# Designing a minibinder against a bacterial DUF2147 domain-containing protein

Target sequence: MKRKLLMIVLGLMAIPALAQNTPVGLWRGFDEKTGEPKFDVRIAEAGGVLNGKVEKRLTPGVKPDEVCTECPDDRKDKPRLGLEIIRGAKKSPDGDVWEGGKILDPDNGKSYSLKMTPIEGGKKMEVRGSIGPFGRTQTWVRQQ

Starting binder sequence: QPEPFDNETFYATVEERFDELRAAGLSEMEVEEFAMDMIMKGEEWKEQGLDMETVRRLVAEEIKEFIRENQ

Folding the sequences together gives this model.
């Protein structure tokens, strides 16, 4: 008994244009002193809130079972792999900037006010951590 | 009369030392790192009730150590 297969020839599933101009995705950060790859962070959205977890640790010699001894809250002594380092970012009503959240440095357990700005059509992202009037901006590179 | 801790005075105190870091050959990235480290330490010093004379001395000590660590 032959069932006729409905052949749906085509559609290139176009990646939606919105996926390019968003912090949602997989991002590579770099060691600021050496320029070498340091980590991959996956940023995801739920209910208009963006959070980010370390998906890969790329620094040579990192131990796969290393924990965040300096982390505050529910992250204390959790594995550094899978650690949620970005919390609570929301899209600004004023433009393509995500802010209002925090970024955690797992090396010292300190959190900074976060601003994320996709640039170059979403191929890169400026990630600014700040406290008081001072801050530092890194550029992360989209992997996915 | 001790000068009480004041955020704006403290930020200016930290900022006054940026050229010293640059003269020691540190990058703008390292200057920014120093500044952020000082803001976090300043919260601790404020909670301890330290006056601005003491805080300026502590900043001077911190900058020497930071230069030493980053050379």
């Amino acid at each position: 008994m032959k069932r006729k297969l409905l052949m749906i020839v085509l559609g290139l599933m176009a990646i939606p244009a919105l996926a390019q101009n968003t912090p949602v995705g997989l991002w590579r950060g770099f060691d600021e002193k050496t320029g070498e790859p340091k980590f991959d962070v996956r940023i995801a959205e739920a209910g208009g809130v963006l959070n980010g977890k370390v998906e890969k640790r790329l620094t040579p010699g990192v131990k796969p079972d290393e924990v965040c001894t300096e982390c505050p809250d529910d992250r204390k002594d959790k594995p550094r792999l899978g650690l949620e380092i970005i919390r609570g970012a929301k899209k600004s009503p004023d433009g393509d900037v995500w802010e209002g959240g925090k970024i955690l440095d797992p090396d010292n357990g300190k959190s900074y006010s976060l601003k994320m700005t996709p640039i170059e059509g979403g191929k890169k992202m400026e990630v600014r951590g700040s406290i008081g009037p001072f801050g530092r901006t890194q550029t992360w590179v989209r992997q996915q | 009369q001790p000068e009480p801790f004041d955020n704006e005075t403290f930020y200016a105190t930290v900022e006054e030392r940026f050229d010293e870091l640059r003269a020691a050959g540190l990058s703008e990235m390292e200057v920014e790192e120093f500044a952020m480290d000082m803001i976090m330490k300043g919260e601790e010093w404020k909670e301890q009730g330290l006056d601005m004379e003491t805080v300026r001395r502590l900043v001077a000590e911190e900058i020497k150590e930071f230069i030493r660590e980053n050379q």

All structures and effects on binding described here are predicted by computation, and none is measured in the laboratory.

## The binder's second helix

The first variant is M40S+N70A. Binder M40, in the second helix, rests against target K110, Y112 and I131, while N70, in the third, hydrogen-bonds to target K33. Predicted affinity is lower than for the starting design, which remains the running best. No reliable bound structure emerges. Serine gives up nonpolar surface and alanine the hydrogen bond, and either loss could matter.

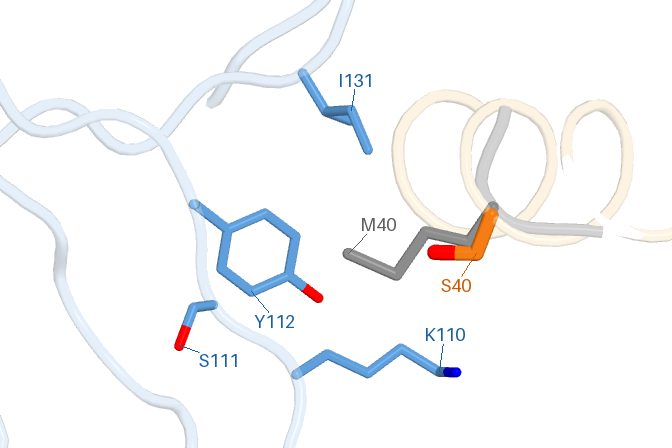
M40S near target K110, Y112 and I131, with the variant overlaid on the earlier pose (old side chain gray, new orange, target residues blue). Throughout, dashed lines are the polar contacts of just the one model drawn; the text goes by what most predictions agree on, which may be fewer bonds.

A35L enlarges a second-helix alanine that touches target F134. The substitution is predicted to be harmful, and the binder's placement becomes uncertain. Leucine suits an aromatic neighbor chemically, so the likely problem is lack of room.

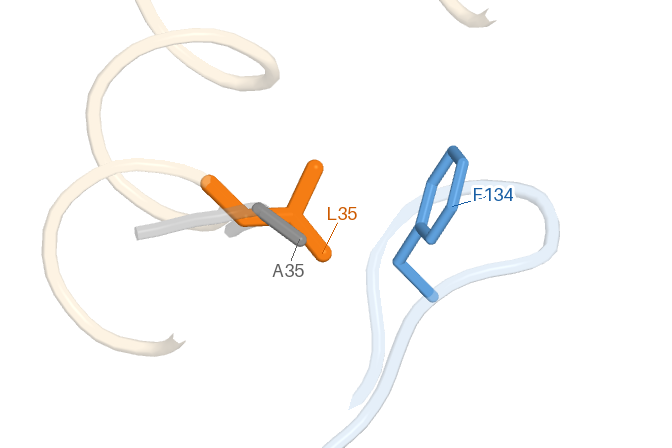
A35L beside target F134.

M29F replaces a methionine lying against the target's loop residues E32 and K33. This variant comes out ahead in the prediction and becomes the running best. F29 keeps these contacts and also reaches target R136. Its broad ring probably covers the nonpolar stems of these charged side chains better than methionine does.

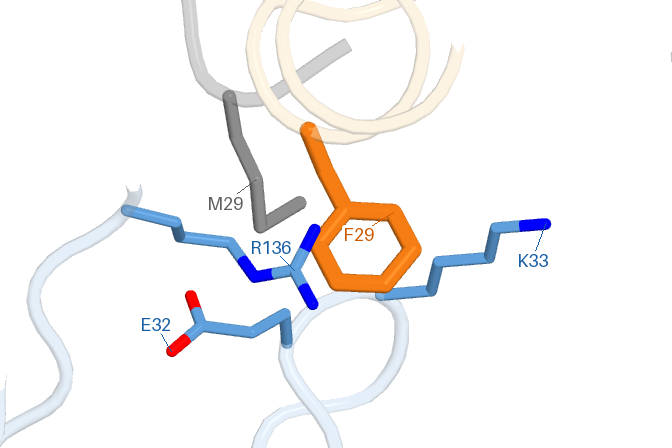
M29F with target E32, K33 and R136.

In E32D+A35Y, the binder's E32, which only grazes target G135 and R136, is shortened, and the alanine against target F134 becomes aromatic. Predicted affinity is far lower, with no dependable binding geometry. Crowding by tyrosine would agree with A35L, although the aspartate may contribute.

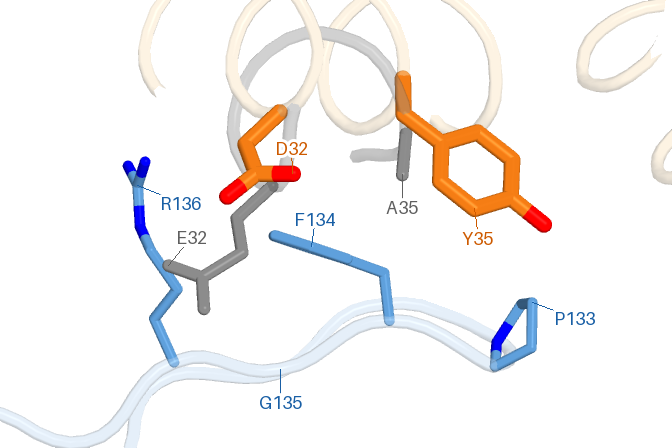
E32D+A35Y near target F134, G135 and R136.

M36W alters a central binder residue that contacts target Y112, I131, F134, G135 and R136. It is expected to hurt badly, and the complex can no longer be modelled with confidence. A large, rigid indole presumably cannot follow a surface to which flexible methionine adapts.

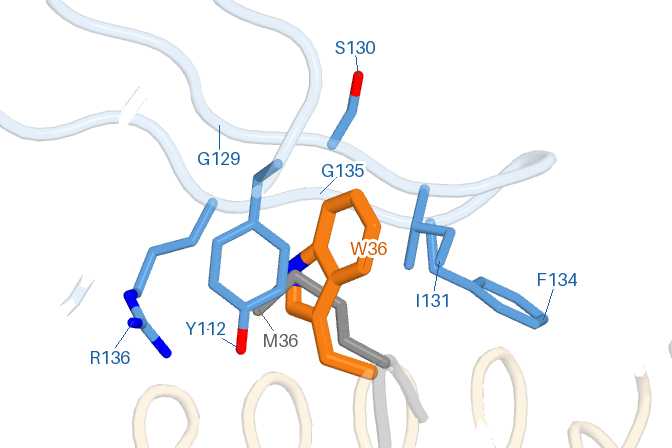
M36W among target Y112, I131, F134 and R136, with the variant overlaid on the earlier pose.

## The charged borders of the site

F29L puts an aliphatic side chain in place of the binder ring that meets target E32, K33 and R136. The variant is inferior by the score. Leucine retains target E32 and R136 but loses K33, suggesting that hydrophobicity needs to be matched by reach here.

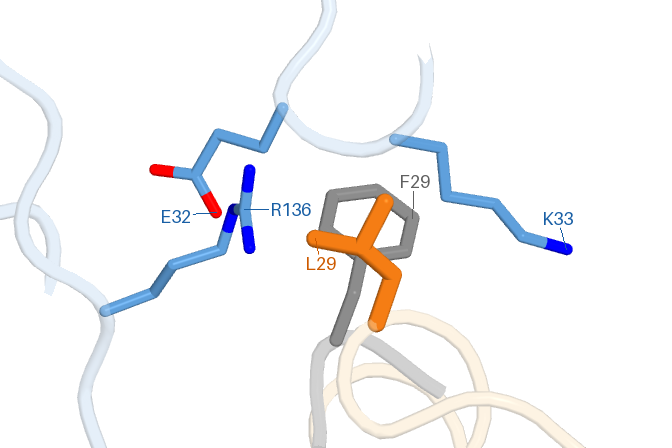
F29L with target E32, K33 and R136.

Binder D37, in the second helix, forms a salt bridge with target K110 before the substitution D37H. With histidine, predicted affinity is lower. H37 makes no lasting target contact, and binder M40 slips away from target Y112 and I131, although binder Y11 gains target F134. The cost may lie in the lost charge pair, the looser packing at position 40, or both.

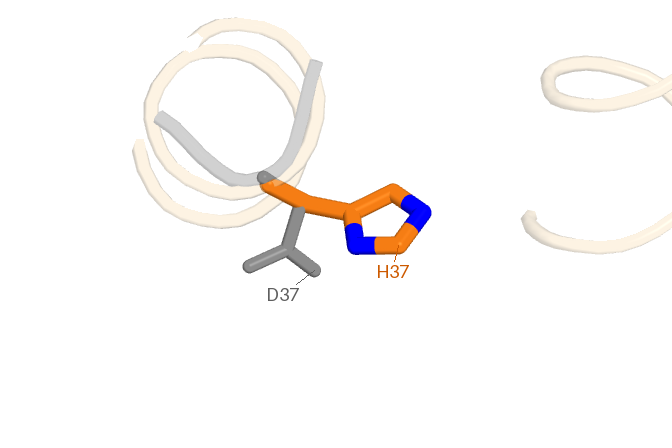
D37H, with the old binder overlaid on the new pose and no target residue near enough to draw.

E33Q+M40D neutralizes a binder glutamate that brushes target R136 and charges the position facing target K110, Y112 and I131. It falls far behind in the prediction and yields no trustworthy pose. Although aspartate might pair with the lysine, burying it against tyrosine and isoleucine is probably costly. The share due to E33Q is unknown.

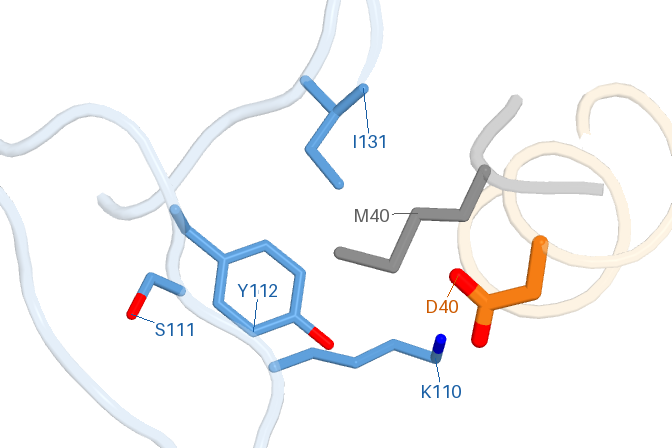
The M40D substitution of this variant, near target K110, Y112 and I131.

## The first helix and its neighbors in the second

Y11L+F29M replaces a first-helix tyrosine resting on target P133 and restores methionine where the binder meets target E32, K33 and R136. The pair is predicted to be very harmful, leaving the binding mode unresolved. Because the starting design docks with M29, the loss of tyrosine's ring against the proline plausibly adds to the damage, though Y11L is not tested alone.

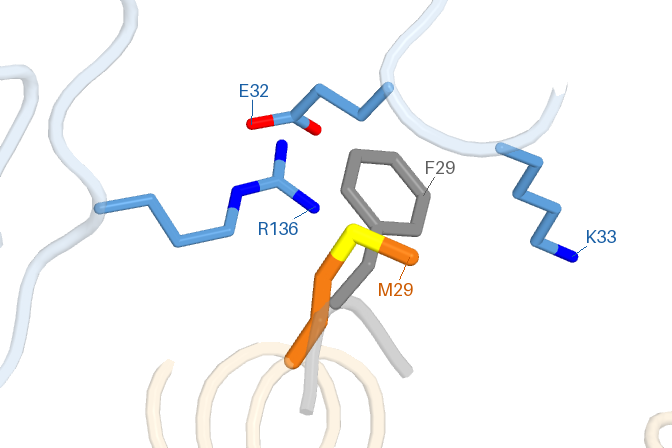
The F29M substitution of this variant, with target E32, K33 and R136.

E32S+A35K changes the binder glutamate at the edge of target G135 and R136, together with the alanine touching target F134. By the score it is greatly inferior, and no convincing complex forms in the model. A long, charged lysine seems ill suited to the space beside F134, while serine removes a possible partner for the arginine.

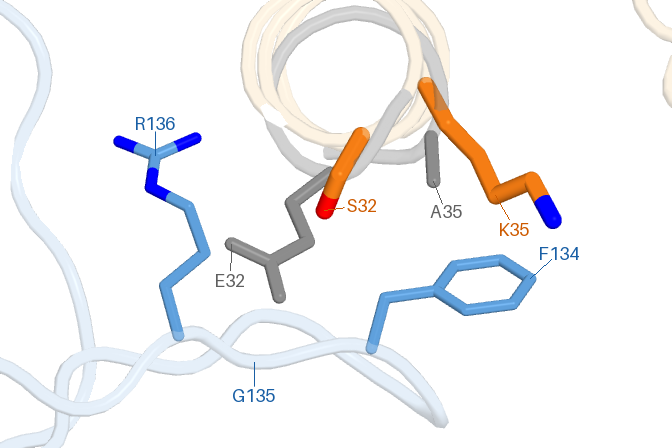
E32S+A35K near target F134, G135 and R136.

The variant E15I+F29K alters binder E15, a first-helix contact of target F134, and the ring lying on target E32, K33 and R136. Predicted affinity is much lower, and the binder finds no well-defined position. The new lysine may be repelled by target K33 and R136, but its effect cannot be separated from that of the isoleucine.

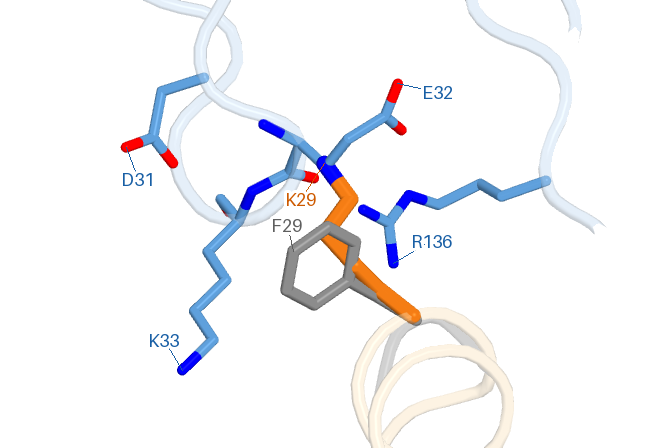
The F29K substitution of this variant near target E32, K33 and R136, overlaid on the earlier pose.

## The strand surface at target Y112 and I131

M40F places an aromatic ring where binder methionine contacts target K110, Y112 and I131. It is expected to help greatly and becomes the running best, carrying F29 with it. Phenylalanine has the same partners, so the gain probably reflects fuller packing on this largely nonpolar patch. The salt bridge between binder D37 and target K110 disappears and thus appears dispensable in this setting.

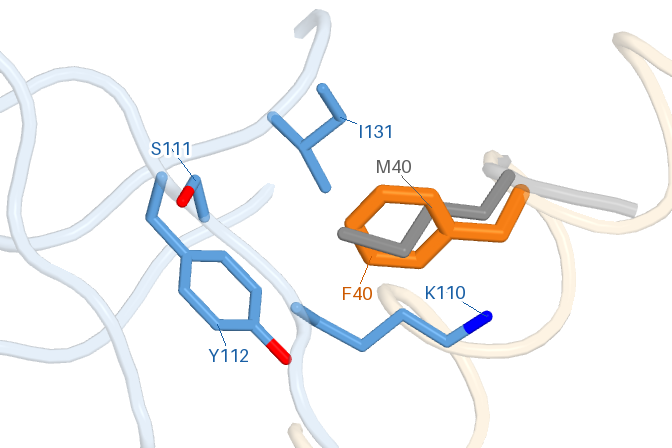
M40F against target K110, Y112 and I131.

M36K introduces a charge at the binder position spanning target Y112, I131, F134, G135 and R136. The prediction puts it far behind the running best. Lysine holds on to only Y112 and I131. It resembles methionine in length, but its positive tip is likely unwelcome among nonpolar residues and near the arginine.

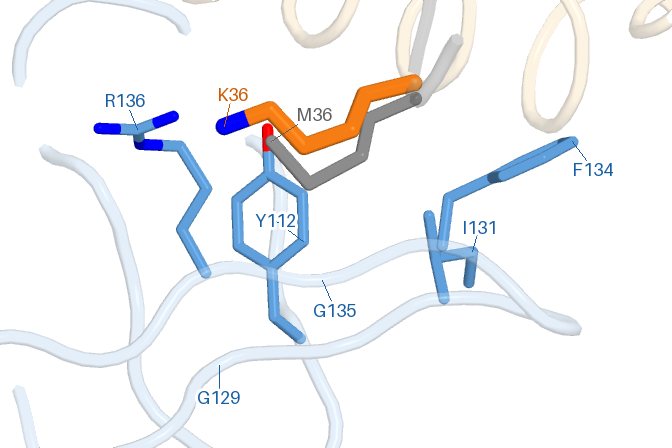
M36K with target Y112, I131, F134, G135 and R136.

M36Q+I39M changes the same methionine along with binder I39, which lies a turn further on against target I131 and F134. Together they are predicted to be harmful. M39 keeps both partners, whereas Q36 touches only target I131, and binder V14 loses contact with target F134. This points toward the polar glutamine, without clearing I39M.

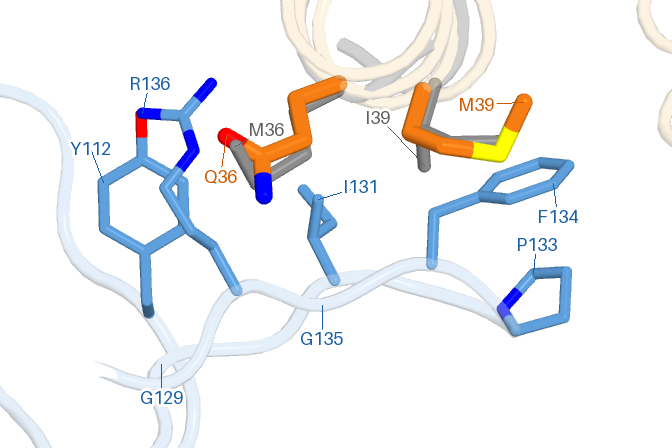
M36Q+I39M near target Y112, I131, F134 and R136.

## The target loop at E32 and K33

F10Y+F29E combines a first-helix position that has no stable target contact with binder F29, which lies on target E32, K33 and R136 and here also makes a backbone hydrogen bond to R136. Predicted affinity is far lower. Y10 likewise makes no stable contact, and E29 merely skims target E32 and R136, although binder N70 regains its hydrogen bond to target K33. Lost ring packing and repulsion from target E32 are plausible causes, but an indirect effect of F10Y remains possible.

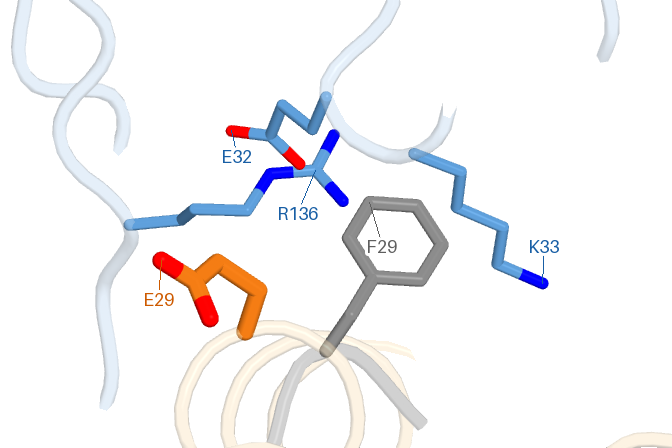
The F29E substitution of this variant, with target E32, K33 and R136.

F29T exchanges the same ring, with its contacts to target E32, K33 and R136, for a small polar group. The substitution is expected to hurt. Threonine hardly reaches target E32 and R136, and the backbone hydrogen bond is gone, while binder E15 picks up target F134. As with leucine, the side chain seems too short to cover the site.

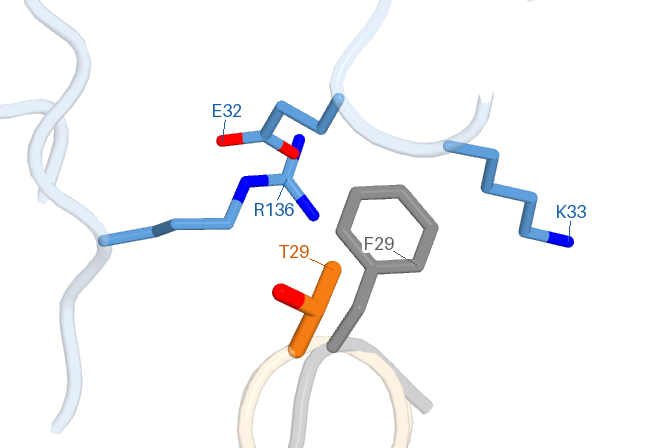
F29T with target E32, K33 and R136.

## Around target F134

E30D+I39V shortens two second-helix residues: binder E30, salt-bridged to target K33, and binder I39, set against target I131 and F134. The variant is superior by the score, and both substitutions enter the running best. D30 and V39 preserve their contacts, and binder Y11 and E15 now also engage target F134. Slightly smaller side chains may let the first helix settle closer, but neither substitution can be credited individually.

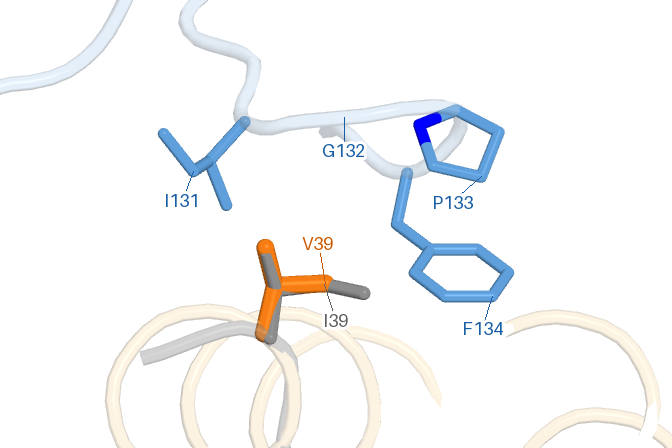
The I39V substitution of this variant, near target I131 and F134.

A35I puts a branched side chain in place of the binder alanine touching target F134. Predicted affinity is lower, so the running best stands. Isoleucine still contacts F134, and binder Y11 gains target G132, so the contacts alone do not explain the decline. Crowding would fit the other enlargements at this position.

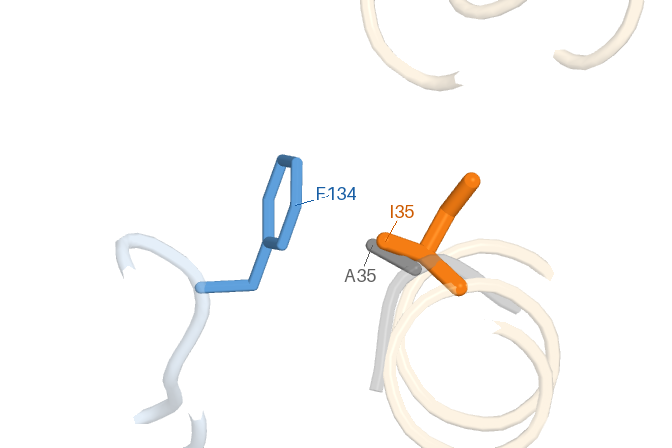
A35I beside target F134.

## What the target asks of a binder

The best design overall carries M29F+E30D+I39V+M40F. It has a confidently modelled interface and comes out far ahead of the starting design in the prediction.

Final binder sequence: QPEPFDNETFYATVEERFDELRAAGLSEFDVEEFAMDMVFKGEEWKEQGLDMETVRRLVAEEIKEFIRENQ

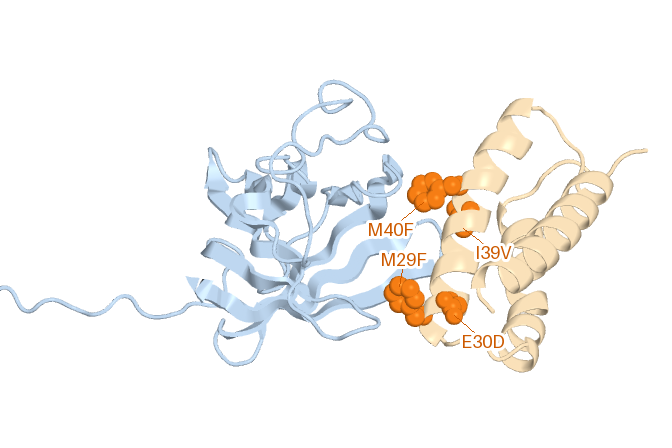
The whole final complex, with the target pale blue, the binder pale orange and side chains that differ from the start as orange spheres.

The predictions favor a binder that surrounds target F134, using Y11, V14, E15 and F18 from the first helix and A35, M36 and V39 from the second. Binder position 35 does best as alanine, and position 36 as a flexible, nonpolar methionine reaching from target Y112 to R136. Valine serves at position 39, at least alongside D30.

On either side of this center, the predictions favor phenylalanine: at binder position 40 against target K110, Y112 and I131, and at position 29 against target E32, K33 and R136. Acidic residues complete the border, with binder D30 pairing with target K33, and binder E32 and E33 with target R136, though their separate value is untested.

The changes to avoid, on these predictions, are added bulk at binder position 35, tryptophan or polar groups at 36, histidine at 37, and smaller or charged side chains at 29 and 40, bearing in mind that several of these are seen only in paired substitutions.